The surface to be covered on phage baseplate assembly protein W, from Pseudomonadota, is built from helices and the loops beside them. It mixes nonpolar side chains, including isoleucine, methionine, tryptophan and proline, with arginines and acidic residues.

The target sequence is: MNNPADSDFLGQGWAFPVTASGGKVQLAAGADDIQQALLIILQTAPGERVMLPAFGCRINELVFAAGNATAVSLAQLYVKQALDRWEPRIQTLQVNVTITPQQPNCLQIAVDYLIRDRNQPANLVFPFYLK

The starting design, a 65-residue minibinder, is: QLNLSLDALIAVHAVQVARYAGEDVEELYAEQSSERMLELIREAAERPFGSFEEMRRYAEEFARQ

Modelled complex:
């Protein structure tokens, strides 16, 4: 894989830390486990795992898209669909995707969610880079 | 190898997802799954995992065999 984004271990288009470095990582063991599962879901493309071809997130379909309102809307949809399907321990409250003029090839993805069994809000923020 | 270990981890997680949602575990898996992978899935359905790290270690052990 000769991707200039240098993200072979993170999947195509993703450029966020392998370990979540948010201030809440060590506050609740269950919350840390959930964040790790979310990262795997988001980093896996459907079809990538032959034994479970539906698993993952369609966001990598956007890596060659123009950074416009359509790409923003699809990113929000694909992230929410993936997390709703593959992480039932949370309720996905909102997925907000923005593009700043300074980084037009970067989708800033913010996911707000609720950990159901604790009624505990949490969030996750990542960039997703377009080619 | 790394790809097999990640496949195993994803399978174990998907089993936990199915149990949490009350879904039939066997309906999740495509006919393409190997017999070895189906054995992993059946075993994971019967075993509790207390953390994602436990699932990761289990998947890595599976991959080494």
């Amino acid at each position: 894989m000769n991707n200039p984004a240098d993200s072979d271990f993170l999947g195509q288009g993703w450029a966020f830390p392998v370990t979540a470095s948010g201030g809440k990582v060590q506050l609740a063991a269950g919350a840390d486990d959930i964040q790790q599962a979310l990262l795997i879901i988001l980093q896996t493309a459907p079809g990538e795992r032959v034994m479970l071809p539906a698993f993952g997130c369609r966001i990598n379909e956007l890596v060659f898209a123009a950074g416009n309102a359509t790409a923003v809307s699809l990113a929000q949809l694909y992230v929410k669909q993936a997390l709703d399907r593959w992480e039932p321990r949370i309720q996905t409250l909102q997925v907000n995707v923005t593009i700043t003029p300074q980084q037009p090839n970067c989708l800033q993805i913010a996911v707000d969610y609720l950990i159901r069994d604790r009624n505990q809000p949490a969030n996750l923020v990542f960039p997703f880079y377009l080619k | 190898q790394l790809n097999l270990s990640l496949d195993a981890l994803i399978a174990v997680h998907a089993v936990q997802v199915a149990r949490y949602a009350g879904e039939d575990v066997e309906e999740l898996y495509a006919e393409q799954s190997s017999e070895r992978m189906l054995e992993l899935i059946r075993e994971a359905a019967e075993r509790p995992f207390g953390s994602f790290e436990e699932m990761r270690r289990y998947a890595e052990e599976f991959a080494r065999q």

Every structure here is a model, and every verdict on binding is a prediction from the modeled interface, not a measurement. Each variant is made from, and compared with, the working design, meaning the best so far. Residues belong to the binder unless marked as the target's.

D7->W/I10->M, in the first helix, gives a poorer predicted binder. An acid becomes a bulky aromatic and a branched side chain becomes a flexible one. Neither this variant nor the start can be placed reliably on the target, so contacts cannot explain the result.

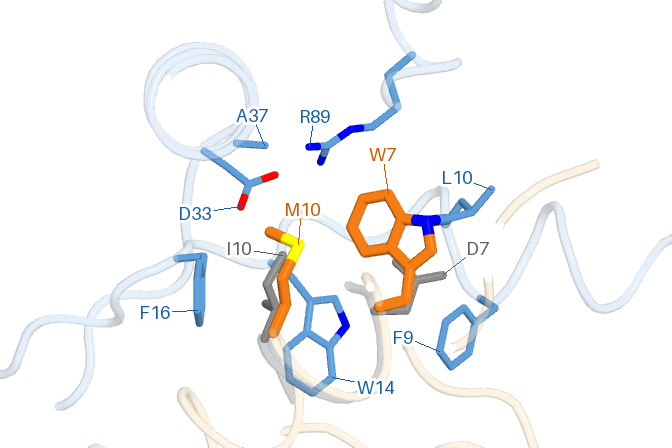
D7->W/I10->M near target F9, W14, F16 and D33, with the old binder laid onto the new pose, old side chains gray, new ones orange and target residues blue. These views use one predicted model apiece and draw its polar contacts as dashes; a bond that most other predictions lack is treated as absent in the text.

Q16->F, farther along that helix, is predicted to be damaging. A nonpolar ring replaces a polar amide, but the binder's placement remains uncertain, and the start stays the working design.

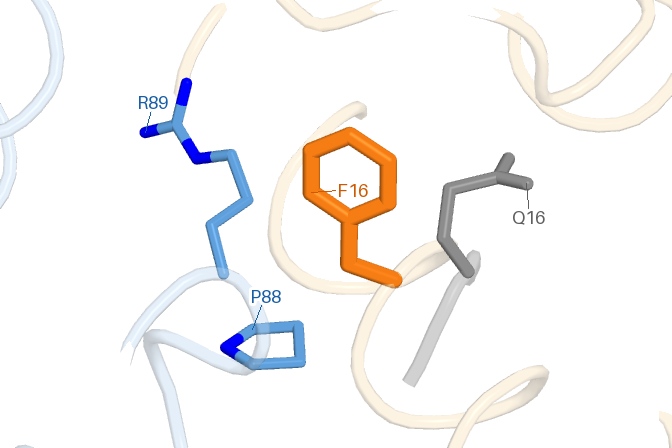
Q16->F near target P88 and R89, with the old binder laid onto the new pose.

L2->S/N3->D, at the amino terminus, makes a better predicted binder and is carried forward. The model now settles on a pose. S2 has no consistent partner, while D3, in the first helix, grazes target R49. Attraction between acid and arginine may help, though the two substitutions are not tested separately.

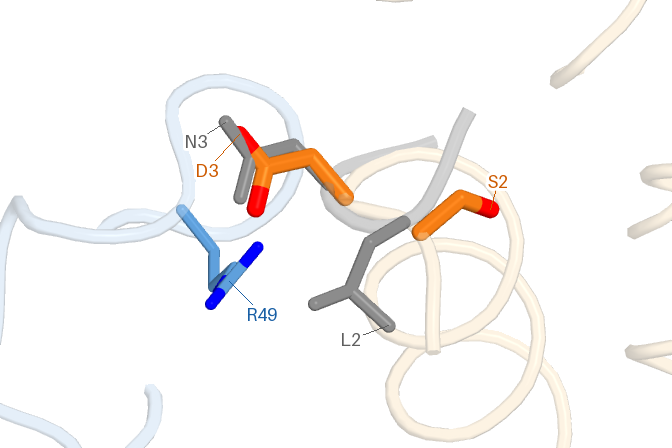
L2->S/N3->D with target R49.

L38->K, in the third helix, is predicted to be advantageous and is kept. Neither side chain holds a contact with the target, so the effect seems indirect. Elsewhere, Q32 gains a hydrogen bond to the backbone of target M51, A30 loses its backbone hydrogen bond and packing with that methionine, and E23 loses a salt bridge to target R85.

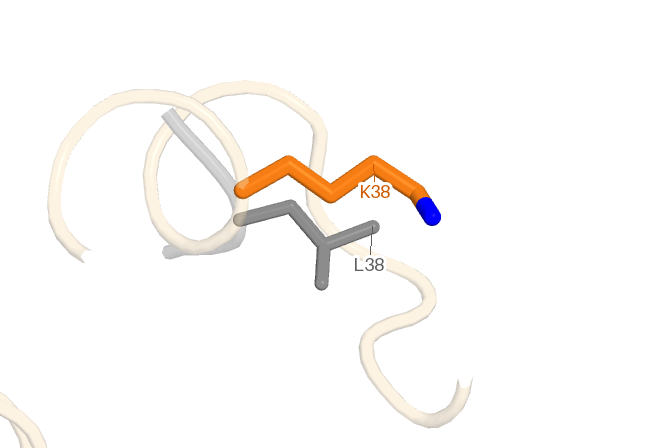
L38->K, with no target residue close enough to draw.

With D3->Q/Q32->W, the design is a far poorer predicted binder. The salt bridge from position 3 to target R49 becomes a hydrogen bond, and tryptophan at loop position 32 gives up the bond to the backbone of target M51 without finding another partner. E23 regains its bridge to target R85, apparently too little to compensate. Either substitution could be responsible.

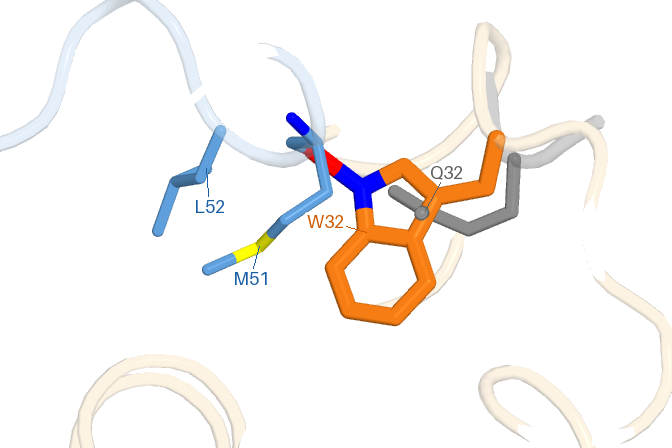
Q32->W beside target M51 and L52.

A14->Y/E53->Y is predicted to be severely damaging. In the working design, A14 lightly touches target L52 and W86, and the backbone of E53, in the fourth helix, hydrogen-bonds to target D33. The variant has no dependable placement. Tyrosine may be too large for the space alanine occupies, but that is only an inference.

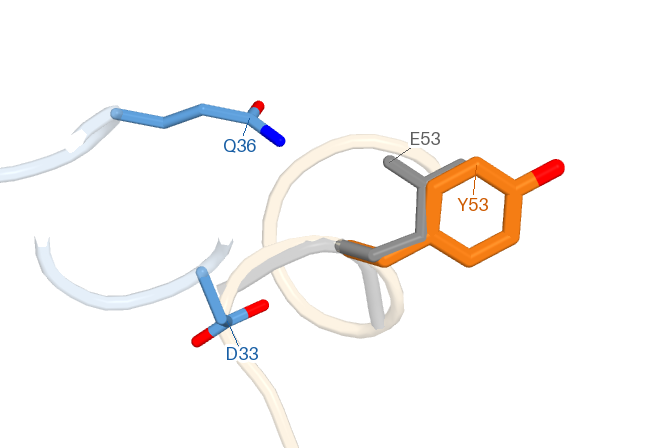
E53->Y near target D33 and Q36, with the variant laid onto the earlier pose.

L9->K/A11->R, both in the first helix, yields a much poorer predicted binder. L9 had brushed target I40, and A11 target M51, and now the pose becomes uncertain. Long, positively charged side chains are plausibly a bad match for these nonpolar neighbors, since shielding a charge from water is costly.

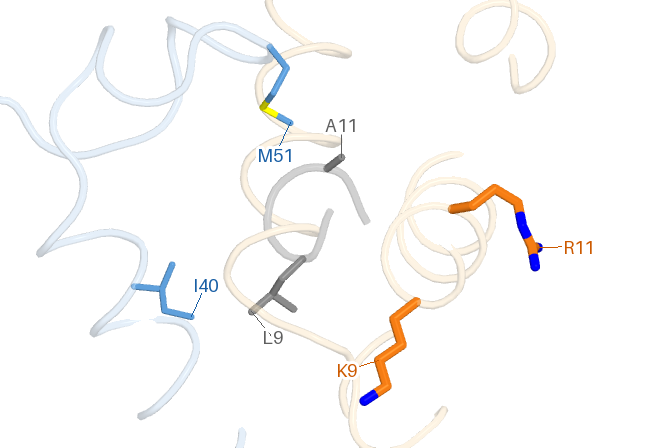
L9->K/A11->R near target I40 and M51, with the variant laid onto the earlier pose.

Q16->F/E31->Q is predicted to be advantageous, and both substitutions join the working design. Where Q16 had no stable contact, F16 rests against target P88 and R89; proline rings and arginine side chains are common partners for aromatics. Q31, in the second helix, newly skims target M51, L52 and P53. The binder also shifts, so that I10 no longer packs against target I40, nor F52 against target D33. Credit cannot be divided, but recall that Q16->F alone was unfavorable in the starting design: a substitution has to be judged in its context.

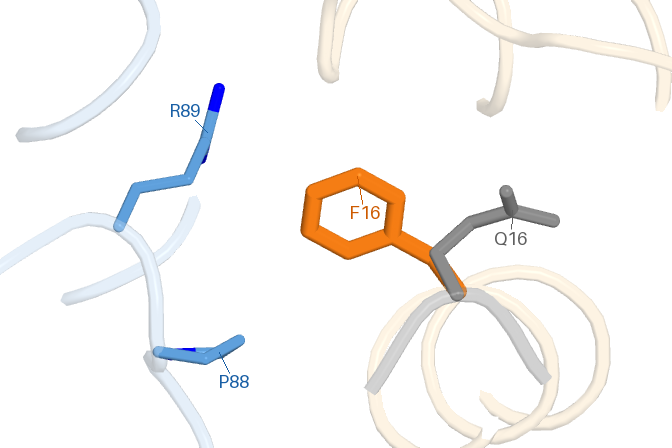
Q16->F with target P88 and R89, the old binder superimposed on the new pose.

The predicted damage from L6->M/Y20->S is large. These positions lie toward opposite ends of the first helix, where L6 leans on target R49 and Y20 on target P88. The variant cannot be positioned with confidence. Serine would leave the proline less covered, although the methionine may contribute too.

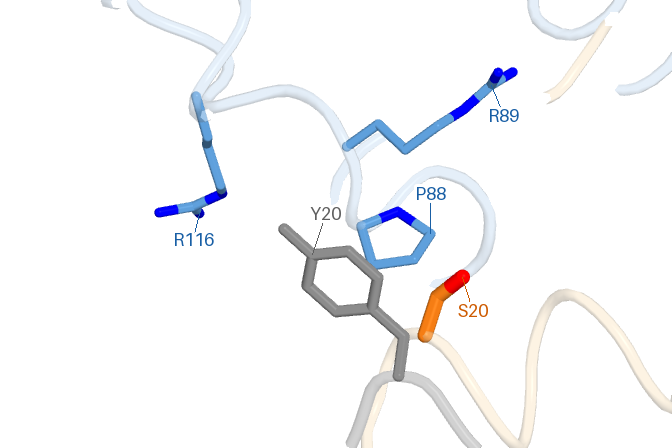
Y20->S near target P88, R89 and R116, with the variant laid onto the earlier pose.

M37->Q, in the third helix, produces a far poorer predicted binder. M37 makes only glancing contact with target M51, which hardly explains why the pose becomes unreliable. A polar amide here may disturb the binder's own packing.

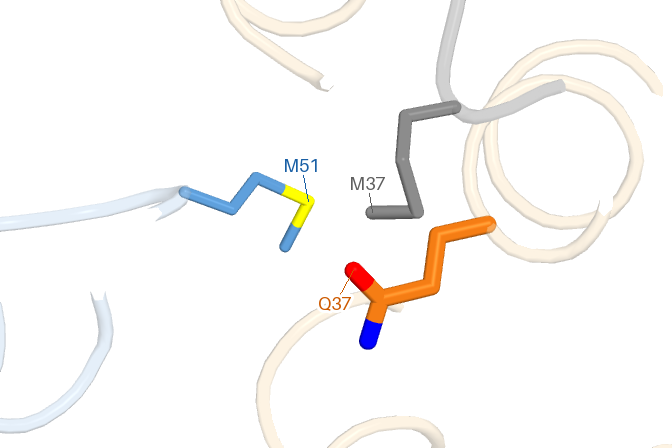
M37->Q beside target M51.

F52->L, in the fourth helix, is predicted to be strongly damaging. Leucine keeps both the backbone hydrogen bond to target D33 and the packing against target Q36, A37 and I40, so the list of partners does not explain the drop. The broader, flat ring probably covers this patch more fully.

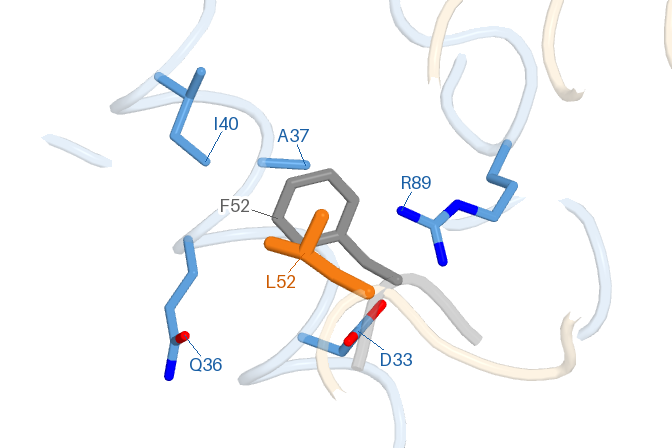
F52->L among target D33, Q36, A37 and I40.

The variant L9->V/I10->M is a much poorer predicted binder. L9 had been at the fringe of target I40, with I10 nestled against target R49 and F55, and no trustworthy pose remains. Both replacements are nonpolar, which suggests that length and branching matter at one or both positions.

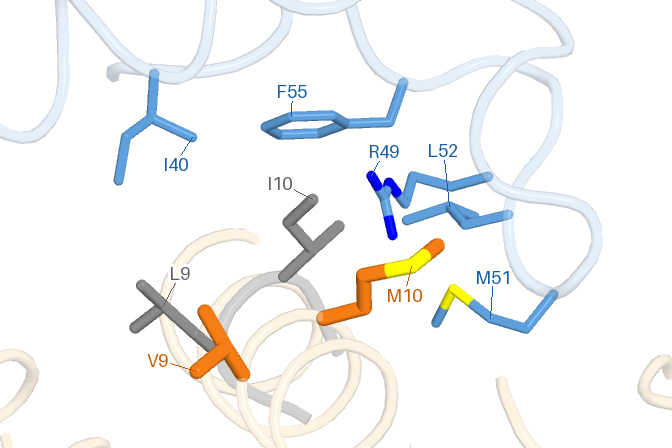
L9->V/I10->M near target I40, R49, M51 and F55, with the variant laid onto the earlier pose.

For Y20->N, the prediction is heavy damage. Asparagine still lies against target P88, but a small amide presumably cannot cover the proline as a tyrosine ring does. That reading also fits the earlier variant with serine here.

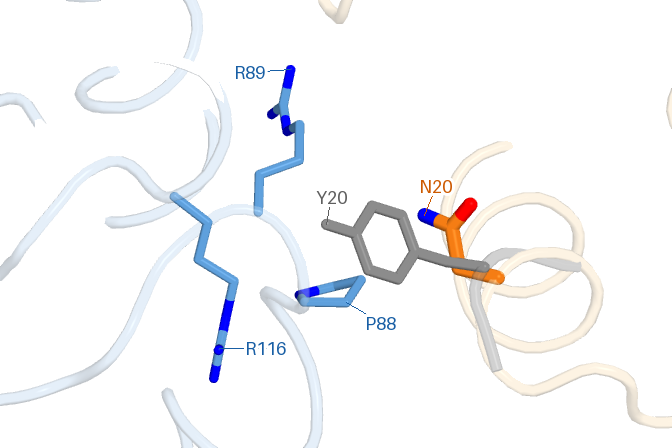
Y20->N with target P88, R89 and R116.

H13->F, midway along the first helix, makes a far poorer predicted binder. Histidine hydrogen-bonds to the backbone of target W86, which a phenyl ring cannot do, and the variant's placement is uncertain. This version of the binder may have too little other support to spare that bond.

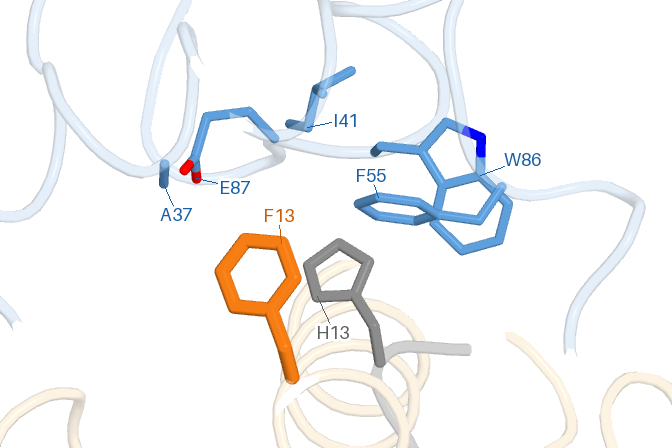
H13->F among target A37, I41, F55 and W86.

Q31->L/G50->I is predicted to be very damaging. L31 keeps faint contact with target M51 and P53 but loses target L52, while I50 just reaches target R89, where glycine had no regular partner. The pose moves, and F52 gains packing against target D33. These contacts explain little, though replacing a loop glycine with a branched residue may strain the backbone.

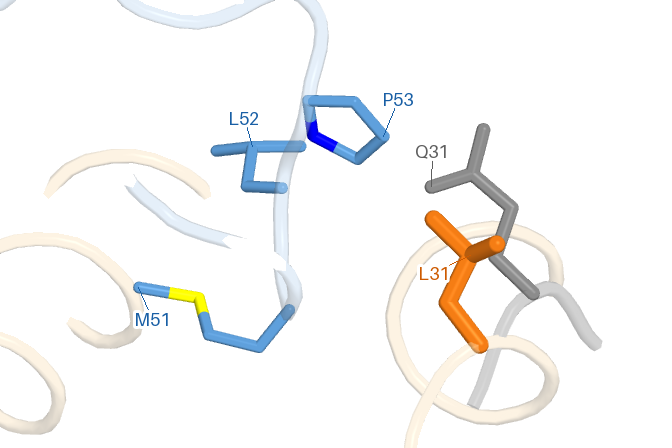
Q31->L beside target M51, L52 and P53.

A11->L/H13->F gives a better predicted binder and becomes the working design. L11 sits firmly against target M51, which alanine only grazed. F13 trades the hydrogen bond for nonpolar contact with target A37, I41 and W86. This variant differs from H13->F alone only at position 11, so the leucine is what turns that outcome around, perhaps by steadying the helix enough for the ring to settle.

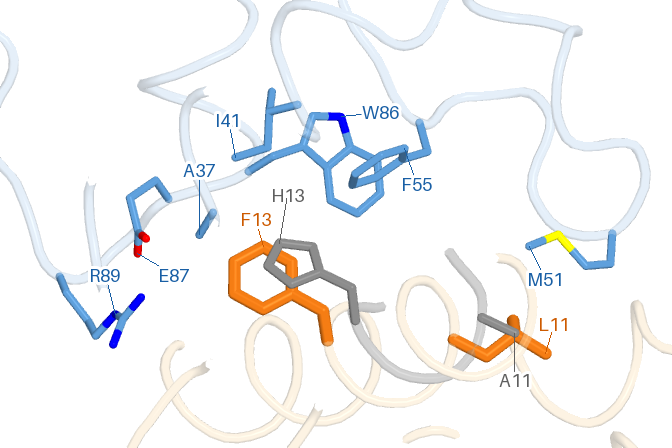
A11->L/H13->F with target A37, I41, M51 and W86.

L11->F/S51->D results in a much poorer predicted binder. Before the change, L11 presses on target M51, and loop residue S51 lightly meets target D33 and R89; afterward, the model finds no convincing pose. The ring may be too bulky, the new acid may repel target D33, or both.

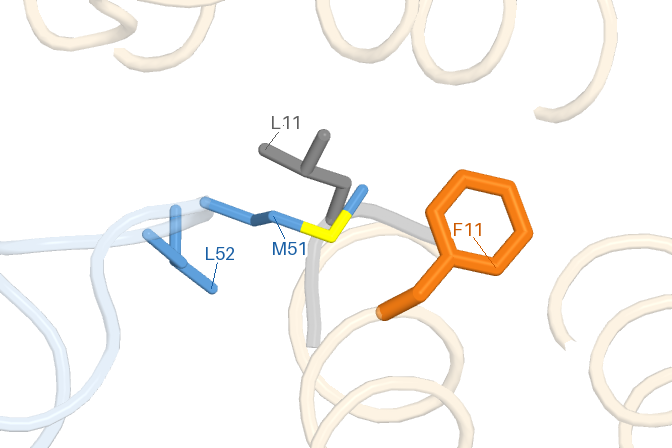
L11->F beside target M51 and L52.

E53->N is predicted to be tolerated, with about no change, and is not adopted. The backbone hydrogen bond to target D33 persists, and asparagine adds a side-chain bond to the same residue. An extra hydrogen bond need not help, as it may simply replace one made with water.

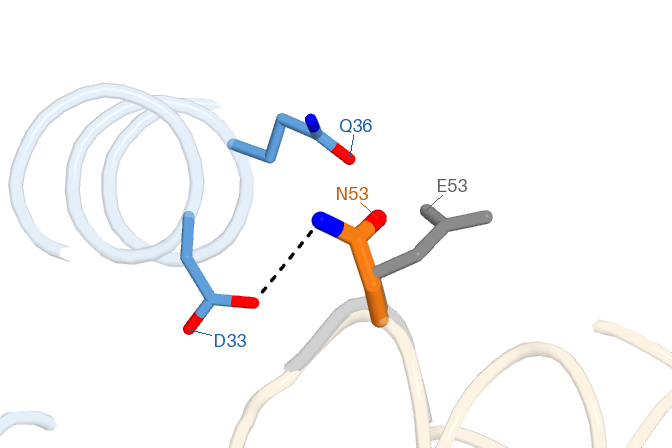
E53->N with target D33 and Q36.

D3->N/F13->H is a comparable predicted binder, so the working design stands. The salt bridge from position 3 to target R49 fades to a slight touch, and H13 exchanges the ring's packing for the hydrogen bond to the backbone of target W86. With L11 present, either residue seems workable at position 13, although the two substitutions could be offsetting each other.

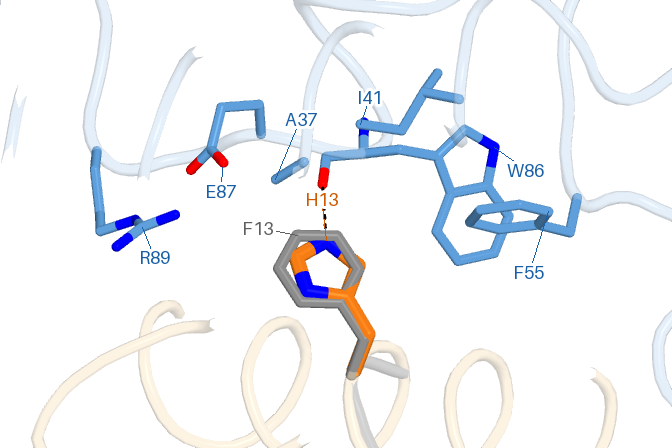
F13->H among target A37, I41, F55 and W86.

The best design overall carries L2->S/N3->D/A11->L/H13->F/Q16->F/E31->Q/L38->K. It is a far better predicted binder than the start, and its interface is modeled with confidence.

Its sequence is: QSDLSLDALILVFAVFVARYAGEDVEELYAQQSSERMKELIREAAERPFGSFEEMRRYAEEFARQ

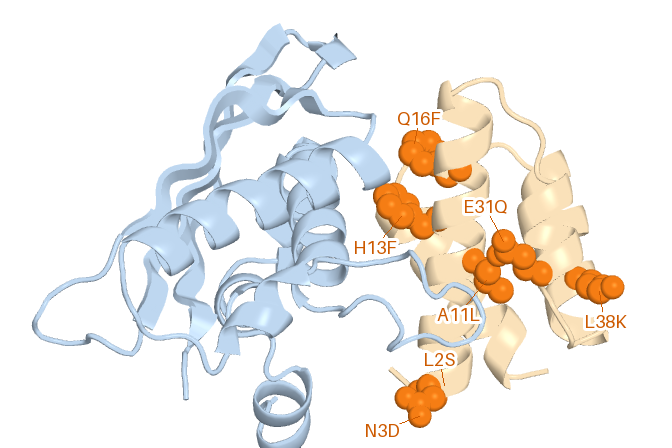
The whole final complex, with the target pale blue, the binder pale orange and side chains that differ from the start as orange spheres.

The predictions favor a binder whose first helix lays closely fitted nonpolar side chains across this target. L6 and I10 lie against target R49, I10 also meets target M51 and F55, and a medium-sized leucine at position 11 covers target M51. With that leucine in place, position 13 can hold phenylalanine against target A37, I41 and W86, or apparently histidine. V17 meets target W86 and P88, and aromatic rings at positions 16 and 20 cover the target's P88 and R89 loop, with Y20 also bonding to its backbone. From the fourth helix, position 52 is best left aromatic, over target Q36, A37 and I40.

Polar contacts complete the modeled interface. The acids D3 and D7 pair with target R49, though the D3 bridge may be dispensable. Q32 bonds to the backbone of target M51, and the backbones of F52 and E53 bond to target D33. The predictions argue against shrinking the rings at positions 20 and 52, putting glutamine at 37, or placing phenylalanine at 13 while 11 is still alanine. Less certainly, because the evidence comes from paired substitutions, they also disfavor positive charges at 9 and 11, methionine at 10, and bulky aromatics at 11, 14 and 32.